Antibody Fv design against a Bacillaceae DUF1871 domain-containing protein

Target sequence: MDKTVKLNIELGGILREWDPFAVGSDFYDTESADAIYAVHQLDDADQLAARIKEIYEFSFDAELSFENCRPIAVRLLQVKHHSACEL

Starting heavy (HC) and light (LC) chains, each numbered sequentially: VH: EVQLLESGGGVVQPGGSLRLSCAASGFNFSTSAMNWVRQAPGRGLEWVSAISGKLGYTYYADSVKGRFTISRDNSKNTLYLQMNSLRAEDTAVYYCAKTVRIISGGYSGYVIVYWGQGTLVTVSS VL: DIVMTQSPLSLPVTPGEPASISCRSSQSWLLLFFIFFFDWYLQKPGQSPQLLIYLVSTRASGVPDRFSGSGSGTDFTLKISRVEAEDVGVYYCMQHFPRFITFGQGTRLEIK

Predicted structure:
């Protein structure tokens, strides 16, 4: 399995479980794809958290605090950085 | 019945400006994400810009970023596109489009369900 | 920075024969294997585009069952089992992300 595909599957699992609006794990496929793209573009947890906040707030037209987004951003980056260490 | 009616198209010289309007009815406009999509004569569809409902987030295609501004007036159920520094390649029919979120069978996505009939913008000298 | 590439760009068909249109997304990170936000639109001559297929394979309301969609990963296909005269127009594939939308170049279906 391609290393990038394995990473993206792991990131997607984290994002599906998150369910920040309590609507169910199936409701976030486009947001998850956009967030995974952002994980590949950003290495700073605060920048990634701000991007995730923007993605989800756009889609749901509902407020999602930065404090709610930051732990997810940290977790996603930990997974990415761990993957980069595995050669 | 959902209706989207664009207006404000016309002929303008390069470097000029136009403001497009889209009158919306038949749905809760203030909570709906809205888009502009354009089609140059004889060419394919190109997404231009999107705006969220009440929170007002805006996004632009790279080809128009810095020149076009999407906005909305939720009290008038109207979507706008302010187009500045127009170029010949901006010549197109401009569609107002409503997307909806589809959640079915364990999956989610967005579709463009409703399109206006379009307004023609011609940029020529 | 997602590019949707359709093939063919021009598709002349004899009425009653099948037609097939393919679309490929350029973004490799879309290889989540379960990406289902992929749609097909038809623009008939002189009309605005209309939704034909959504979520890869679901027909929109009123769309005849001769139309079917399939695909996975980055490769998607629209099939028409028996082309009819009213099927003439330009077919577009599309993906809609929260922050942007991407269309294919279009496939012009014509009766020959």
């Amino acid at each position: 399995m391609d290393k990038t595909v394995k990473l993206n599957i792991e990131l997607g699992g984290i994002l599906r479980e998150w369910d920040p609006f309590a609507v169910g794990s199936d409701f976030y496929d486009t947001e998850s794809a956009d967030a995974i793209y952002a994980v590949h573009q950003l290495d700073d947890a605060d920048q990634l958290a701000a991007r995730i906040k923007e993605i989800y707030e756009f889609s749901f037209d509902a407020e999602l605090s930065f404090e709610n987004c930051r732990p997810i951003a940290v977790r996603l980056l930990q997974v990415k950085h761990h993957s980069a260490c595995e050669l | 019945e959902v209706q989207l009616l664009e207006s404000g198209g016309g002929v303008v010289q390069p470097g000029g400006s136009l403001r497009l309007s889209c009158a919306a009815s038949g749905f809760n406009f203030s909570t709906s994400a809205m888009n502009w999509v354009r089609q140059a004569p004889g060419r394919g569809l190109e997404w231009v810009s999107a705006i969220s409902g009440k929170l007002g987030y805006t996004y632009y295609a790279d080809s128009v970023k810095g020149r076009f501004t999407i906005s909305r007036d939720n009290s008038k159920n109207t979507l706008y596109l302010q187009m500045n520094s127009l170029r010949a390649e901006d010549t197109a029919v401009y569609y107002c489009a409503k997307t909806v979120r589809i959640i079915s069978g364990g999956y989610s996505g967005y579709v463009i369900v409703y399109w206006g009939q379009g307004t023609l913008v011609t940029v020529s000298s | 920075d997602i590019v949707m590439t359709q093939s063919p760009l021009s598709l002349p068909v004899t009425p009653g024969e099948p037609a097939s249109i393919s679309c490929r997304s350029s973004q490799s990170w879309l290889l989540l294997f379960f990406i289902f936000f992929f749609d097909w639109y038809l623009q008939k001559p002189g009309q605005s585009p209309q939704l034909l297929i959504y979520l890869v394979s679901t027909r929109a309301s009123g769309v005849p069952d001769r139309f079917s969609g399939s695909g996975s990963g980055t490769d998607f296909t629209l099939k028409i089992s028996r082309v009819e005269a009213e099927d003439v127009g330009v077919y577009y594939c599309m993906q809609h992300f929260p922050r942007f939308i991407t269309f294919g170049q279009g496939t012009r279906l014509e009766i020959k």

All structures are computed, and every binding outcome is predicted from a modelled interface, not measured.

Round 1. HC Y59L replaces a tyrosine that hydrogen-bonds to target E54 and rests against E54 and F58. The modelled interaction gets weaker than in the starting design, which remains the reference. Leucine still touches both residues but cannot form the bond, so the hydroxyl probably matters.

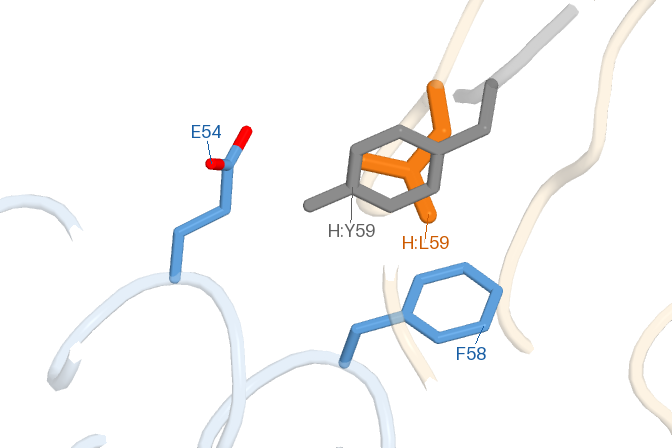
HC Y59L beside target E54 and F58, with the old side chain gray, the new one orange and target residues blue. Only one of the repeated predictions is pictured each time, with dashes for its possible hydrogen bonds; the text goes by what most predictions agree on, which may be fewer bonds.

Round 2. HC L55I/S108Y changes a leucine against target E57, D61 and A62, and a serine bonded to the target backbone at D26, Y28 and D29. The modelled interface deteriorates sharply. Isoleucine loses E57, while tyrosine touches target F27 but forfeits the serine's bonds. Either loss could be responsible.

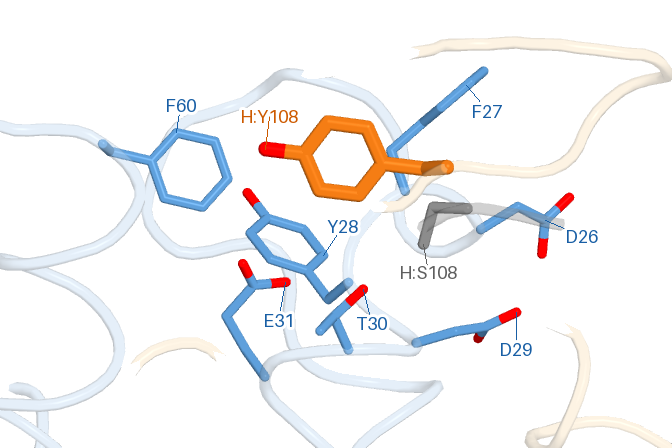
HC S108Y with target D26 through E31 and F60.

Round 3. HC G53Y/G109S and LC L31V/L32T alter glycines grazing target D61 and T30, and leucines without lasting contacts. The set is predicted to be very harmful. The tyrosine meets D61, but HC Y110 loses its bond to target E31. The loops may need glycine's flexibility, though no replacement is isolated.

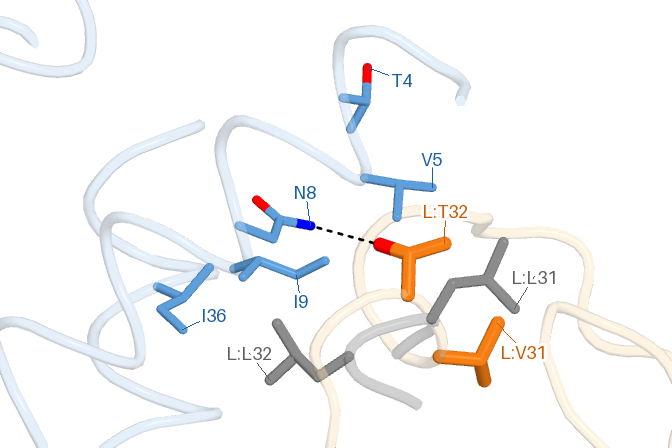
LC L31V/L32T near target V5, N8 and I9.

Round 4. HC S30Y/I51L replaces residues that only brush target D61 and F58, respectively. The modelled interaction weakens. Tyrosine finds no stable partner and leucine stays marginal, so the contacts offer little explanation.

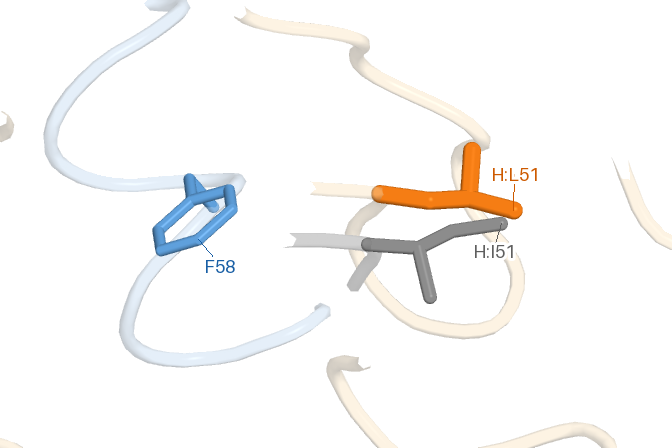
HC I51L near target F58.

Round 5. LC P98V changes a proline nestled among target T30, E31, D34 and I55. The modelled interface improves, and this becomes the reference. Valine keeps those contacts, reaches target F58 and forms a backbone hydrogen bond to D34, as does LC R99. Proline lacks a backbone NH, so supplying one beside this carboxylate plausibly helps.

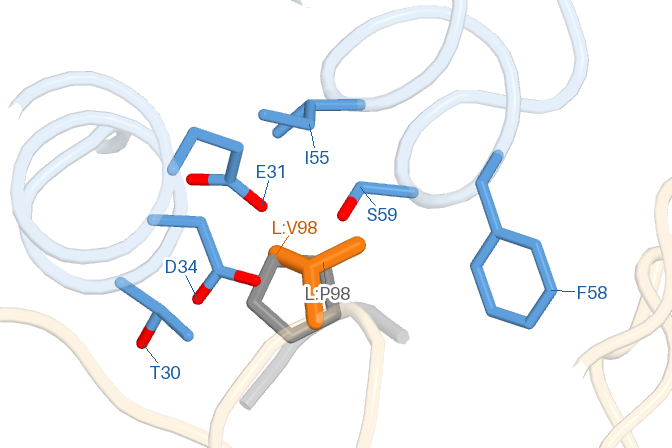
LC P98V among target T30, E31, D34, I55 and F58.

Round 6. HC Y110N removes a ring that lies against target T30 and E31 and hydrogen-bonds to E31. This is predicted to be harmful. Asparagine bonds to target S59 instead, apparently too little compensation in this setting.

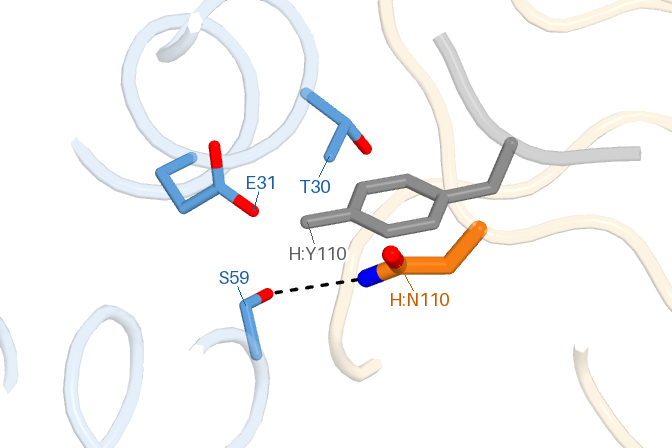
HC Y110N with target T30, E31 and S59.

Round 7. HC A33L/R101I and LC F37V/F97K change residues contacting, in order, target F58; S59 and F60; D29, T30 and A33; and D34. The modelled interaction gets much weaker. No reliable binding pose emerges, so the cause cannot be traced.

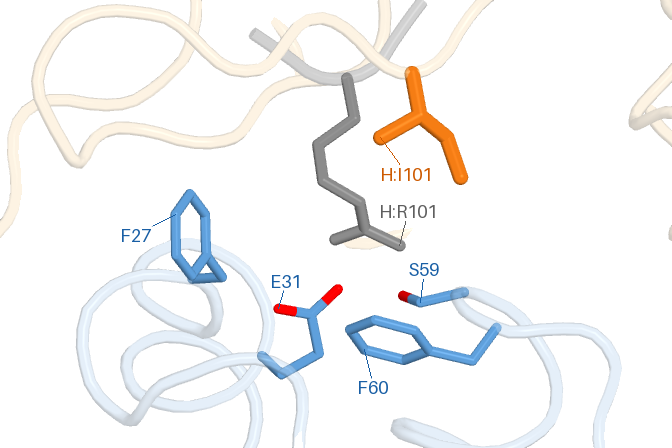
HC R101I with target F27, E31, S59 and F60.

Round 8. HC Y59W and LC F36Y replace the tyrosine on target E54 and F58 and a phenylalanine with no regular partner. The pair is predicted to be very harmful, leaving the antibody's placement uncertain. Tryptophan may fit poorly where tyrosine bonded, but the LC replacement could contribute.

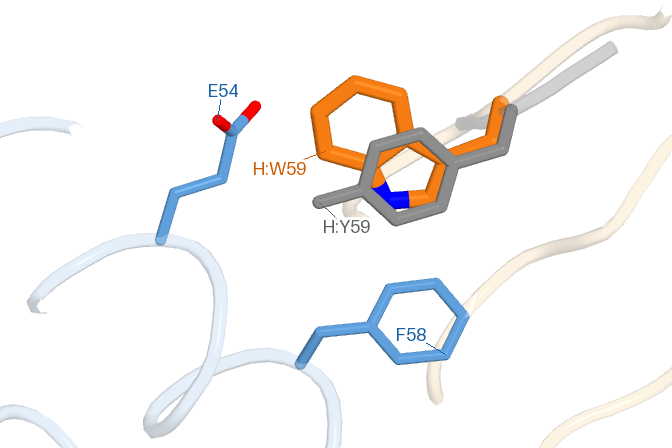
HC Y59W beside target E54 and F58.

Round 9. HC Y57R/G109L changes a tyrosine that covers target E54, E57 and F58 and bonds to E57, plus a glycine skimming target T30. The modelled interface deteriorates badly. Arginine forms a salt bridge with E57 but loses the ring's packing and approaches the positive target K53. Leucine may also disturb its loop, where HC S108 loses bonds.

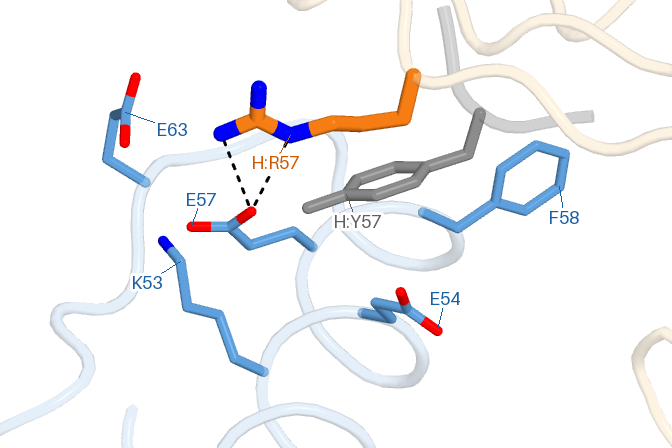
HC Y57R with target K53, E54, E57 and F58.

Round 10. HC T31S/Y59V alters a threonine just reaching target D61 and the tyrosine on target E54 and F58. A much weaker modelled interaction results. Serine remains peripheral and valine retains only F58, again suggesting that the E54 contact matters.

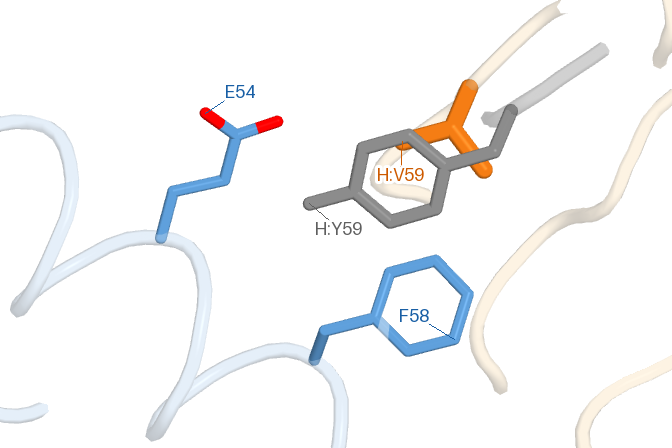
HC Y59V beside target E54 and F58.

Round 11. HC I103P and LC L32F replace an isoleucine on target F27 and a leucine grazing target N8 and I9. Together they are predicted to be very harmful. Proline keeps F27 and phenylalanine reaches target V5, but hydrogen bonds rearrange at HC R101, S108 and Y110, perhaps because proline reshapes CDR-H3.

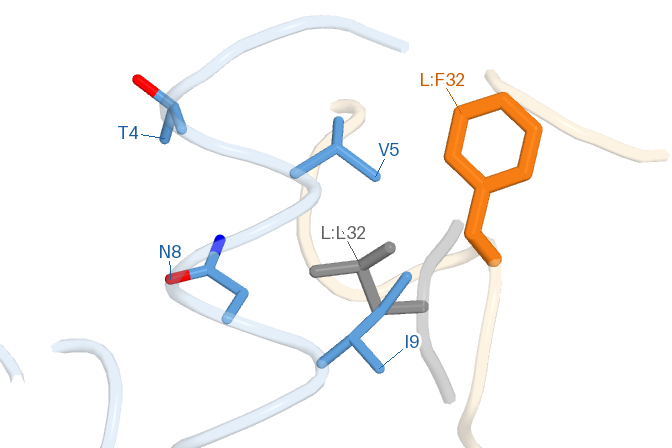
LC L32F near target T4, V5, N8 and I9.

Round 12. LC F37W enlarges a ring lying against target D29, T30 and A33. It is predicted to be harmless but brings no gain, and the reference stays. Of those partners tryptophan keeps only A33, suggesting some latitude here.

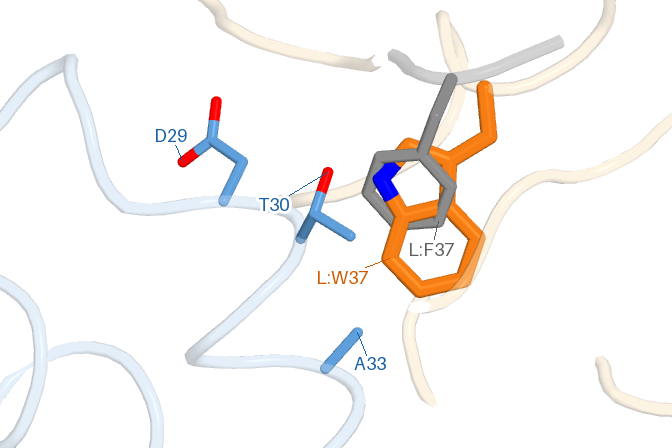
LC F37W with target D29, T30 and A33.

Round 13. HC A50L/Y57K/Y107R and LC L32V replace the tyrosine on target E54, E57 and F58, along with three residues making only glancing contact. The modelled interface deteriorates severely, with no dependable pose. Losing the HC Y57 ring is one possible cause.

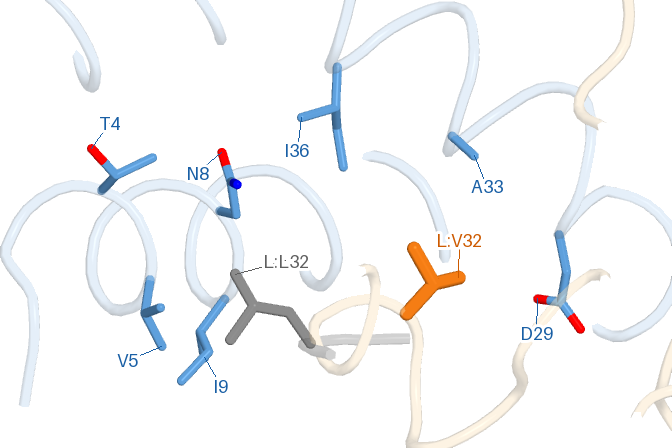
LC L32V laid onto the reference pose, near target V5, N8, I9 and I36.

Round 14. HC L55P/Y57D changes neighbours that together cover target E54, E57, F58, D61 and A62. The modelled interaction becomes far weaker, and the complex cannot be placed with confidence. Aspartate probably repels this acidic patch, while proline cannot donate a backbone bond to D61.

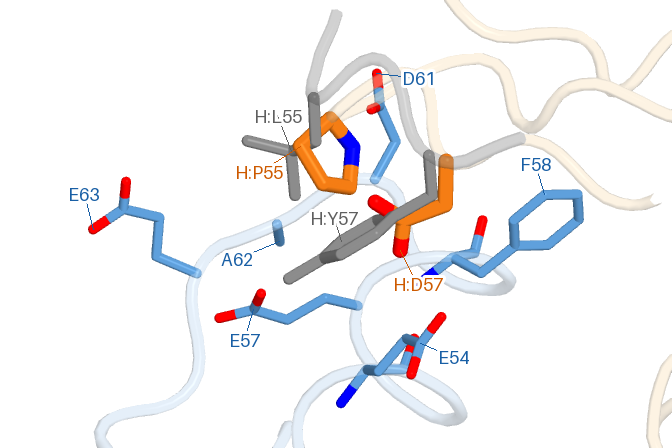
HC L55P/Y57D laid onto the reference pose, with target E54, E57, F58 and D61.

Round 15. HC Y107K/S108K replaces a tyrosine skirting target R16, D26 and D29, and the serine bonded to the target backbone. The pair is predicted to be very harmful. HC K107 has no lasting contact, while HC K108 pairs with target E31 and reaches F27 and F60. HC R101 loses its contacts, so the long lysine may compete for its site.

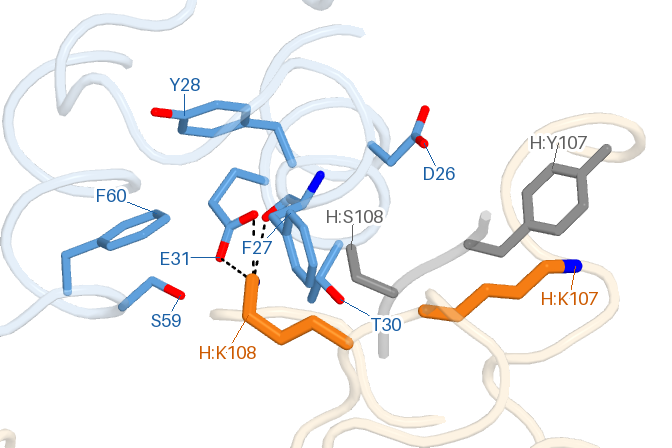
HC Y107K/S108K with target D26, F27, E31 and F60.

Round 16. HC R101K and LC F37L change an arginine on target F60 and the S59 backbone, and the ring on target D29, T30 and A33. The modelled interaction gets stronger, and both enter the reference. Lysine touches target F27 and bonds to its backbone, while leucine keeps T30. The smaller side chains may settle better, though their effects cannot be separated.

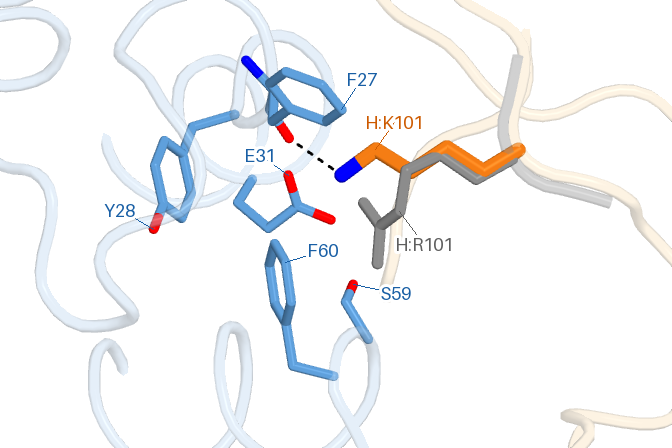
HC R101K with target F27, E31, S59 and F60.

Round 17. HC Y107R/Y110N and LC F34L/R99S come together. HC Y107 and LC F34 are peripheral, HC Y110 contacts target T30 and E31, and LC R99 forms a salt bridge with target D34 close to the positive target R51. The modelled interface improves, and all four join the reference. Serine bonds to D34 and R51, plausibly relieving repulsion. Asparagine now bonds to target T30, E31 and S59, so its cost in round 6 may depend on its surroundings. HC K101 gains a salt bridge with E31. Leucine stays marginal, and HC R107 sits near the like-charged target R16, so not every replacement necessarily helps.

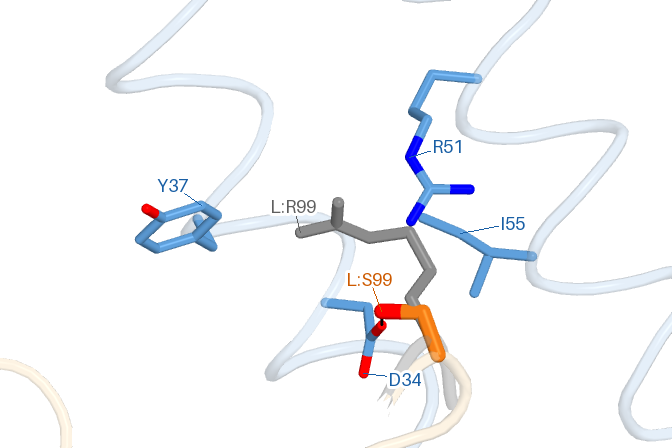
LC R99S with target D34, Y37, R51 and I55.

Round 18. HC I51V/S108H alters an isoleucine brushing target F58 and the serine now bonded along target D26 through D29. The modelled interface deteriorates greatly. Valine remains marginal, while histidine lies against target F27 and F60 without the serine's bonds. HC K101 also loses its bonds to target F27 and E31, suggesting crowding.

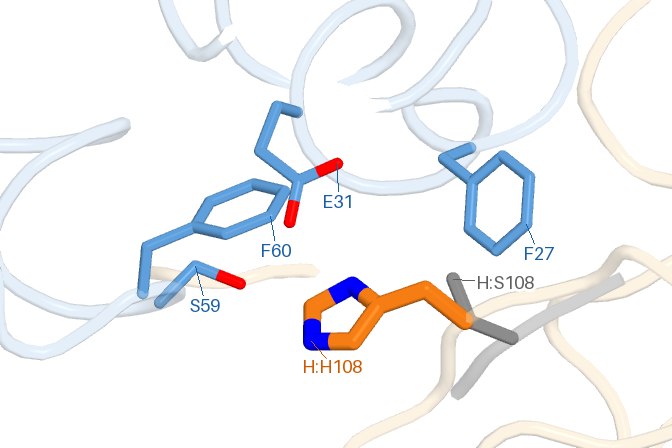
HC S108H, with the reference laid onto the new pose, near target F27, E31, S59 and F60.

The best design comes from round 17, carrying HC R101K/Y107R/Y110N and LC F34L/F37L/P98V/R99S. Its modelled interaction is far stronger than the starting design's, and its interface is confidently predicted.

Final sequences: VH: EVQLLESGGGVVQPGGSLRLSCAASGFNFSTSAMNWVRQAPGRGLEWVSAISGKLGYTYYADSVKGRFTISRDNSKNTLYLQMNSLRAEDTAVYYCAKTVKIISGGRSGNVIVYWGQGTLVTVSS VL: DIVMTQSPLSLPVTPGEPASISCRSSQSWLLLFLIFLFDWYLQKPGQSPQLLIYLVSTRASGVPDRFSGSGSGTDFTLKISRVEAEDVGVYYCMQHFVSFITFGQGTRLEIK

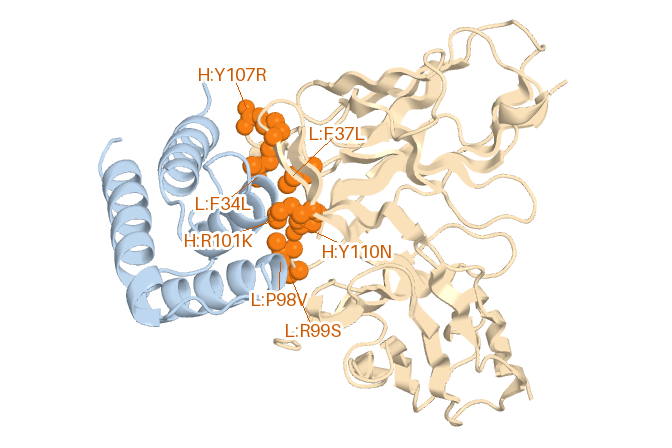
The whole final complex, with the target pale blue, the binder pale orange and side chains that differ from the start as orange spheres.

Against the target helix bearing E54, E57 and F58, the predictions favor tyrosines at HC 57 and 59, which combine ring packing with hydrogen bonds to glutamates. Beside them, the backbone of HC 53 to 55 holds target D61. Along the target backbone from D26 to D29, they favor a small hydrogen-bonding serine at HC 108, with HC I103 on target F27 and HC K101 and N110 engaging target E31. That asparagine is favored only in combination.

At target D34, the predictions favor a compact hydrophobic residue with a free backbone NH at LC 98, the only gain isolated to one replacement. A neutral serine at LC 99 appears to suit both D34 and target R51. LC W29 and F33 cover the target surface around N8, I9, I36 and Y37, but are untested.

The predictions argue against bulky residues at HC 108, replacing either CDR-H2 tyrosine, adding prolines to the HC loops and replacing HC G53 or G109, although most of that evidence comes from combined replacements. A new salt bridge does not ensure stronger predicted binding when packing or backbone hydrogen bonds are lost with it.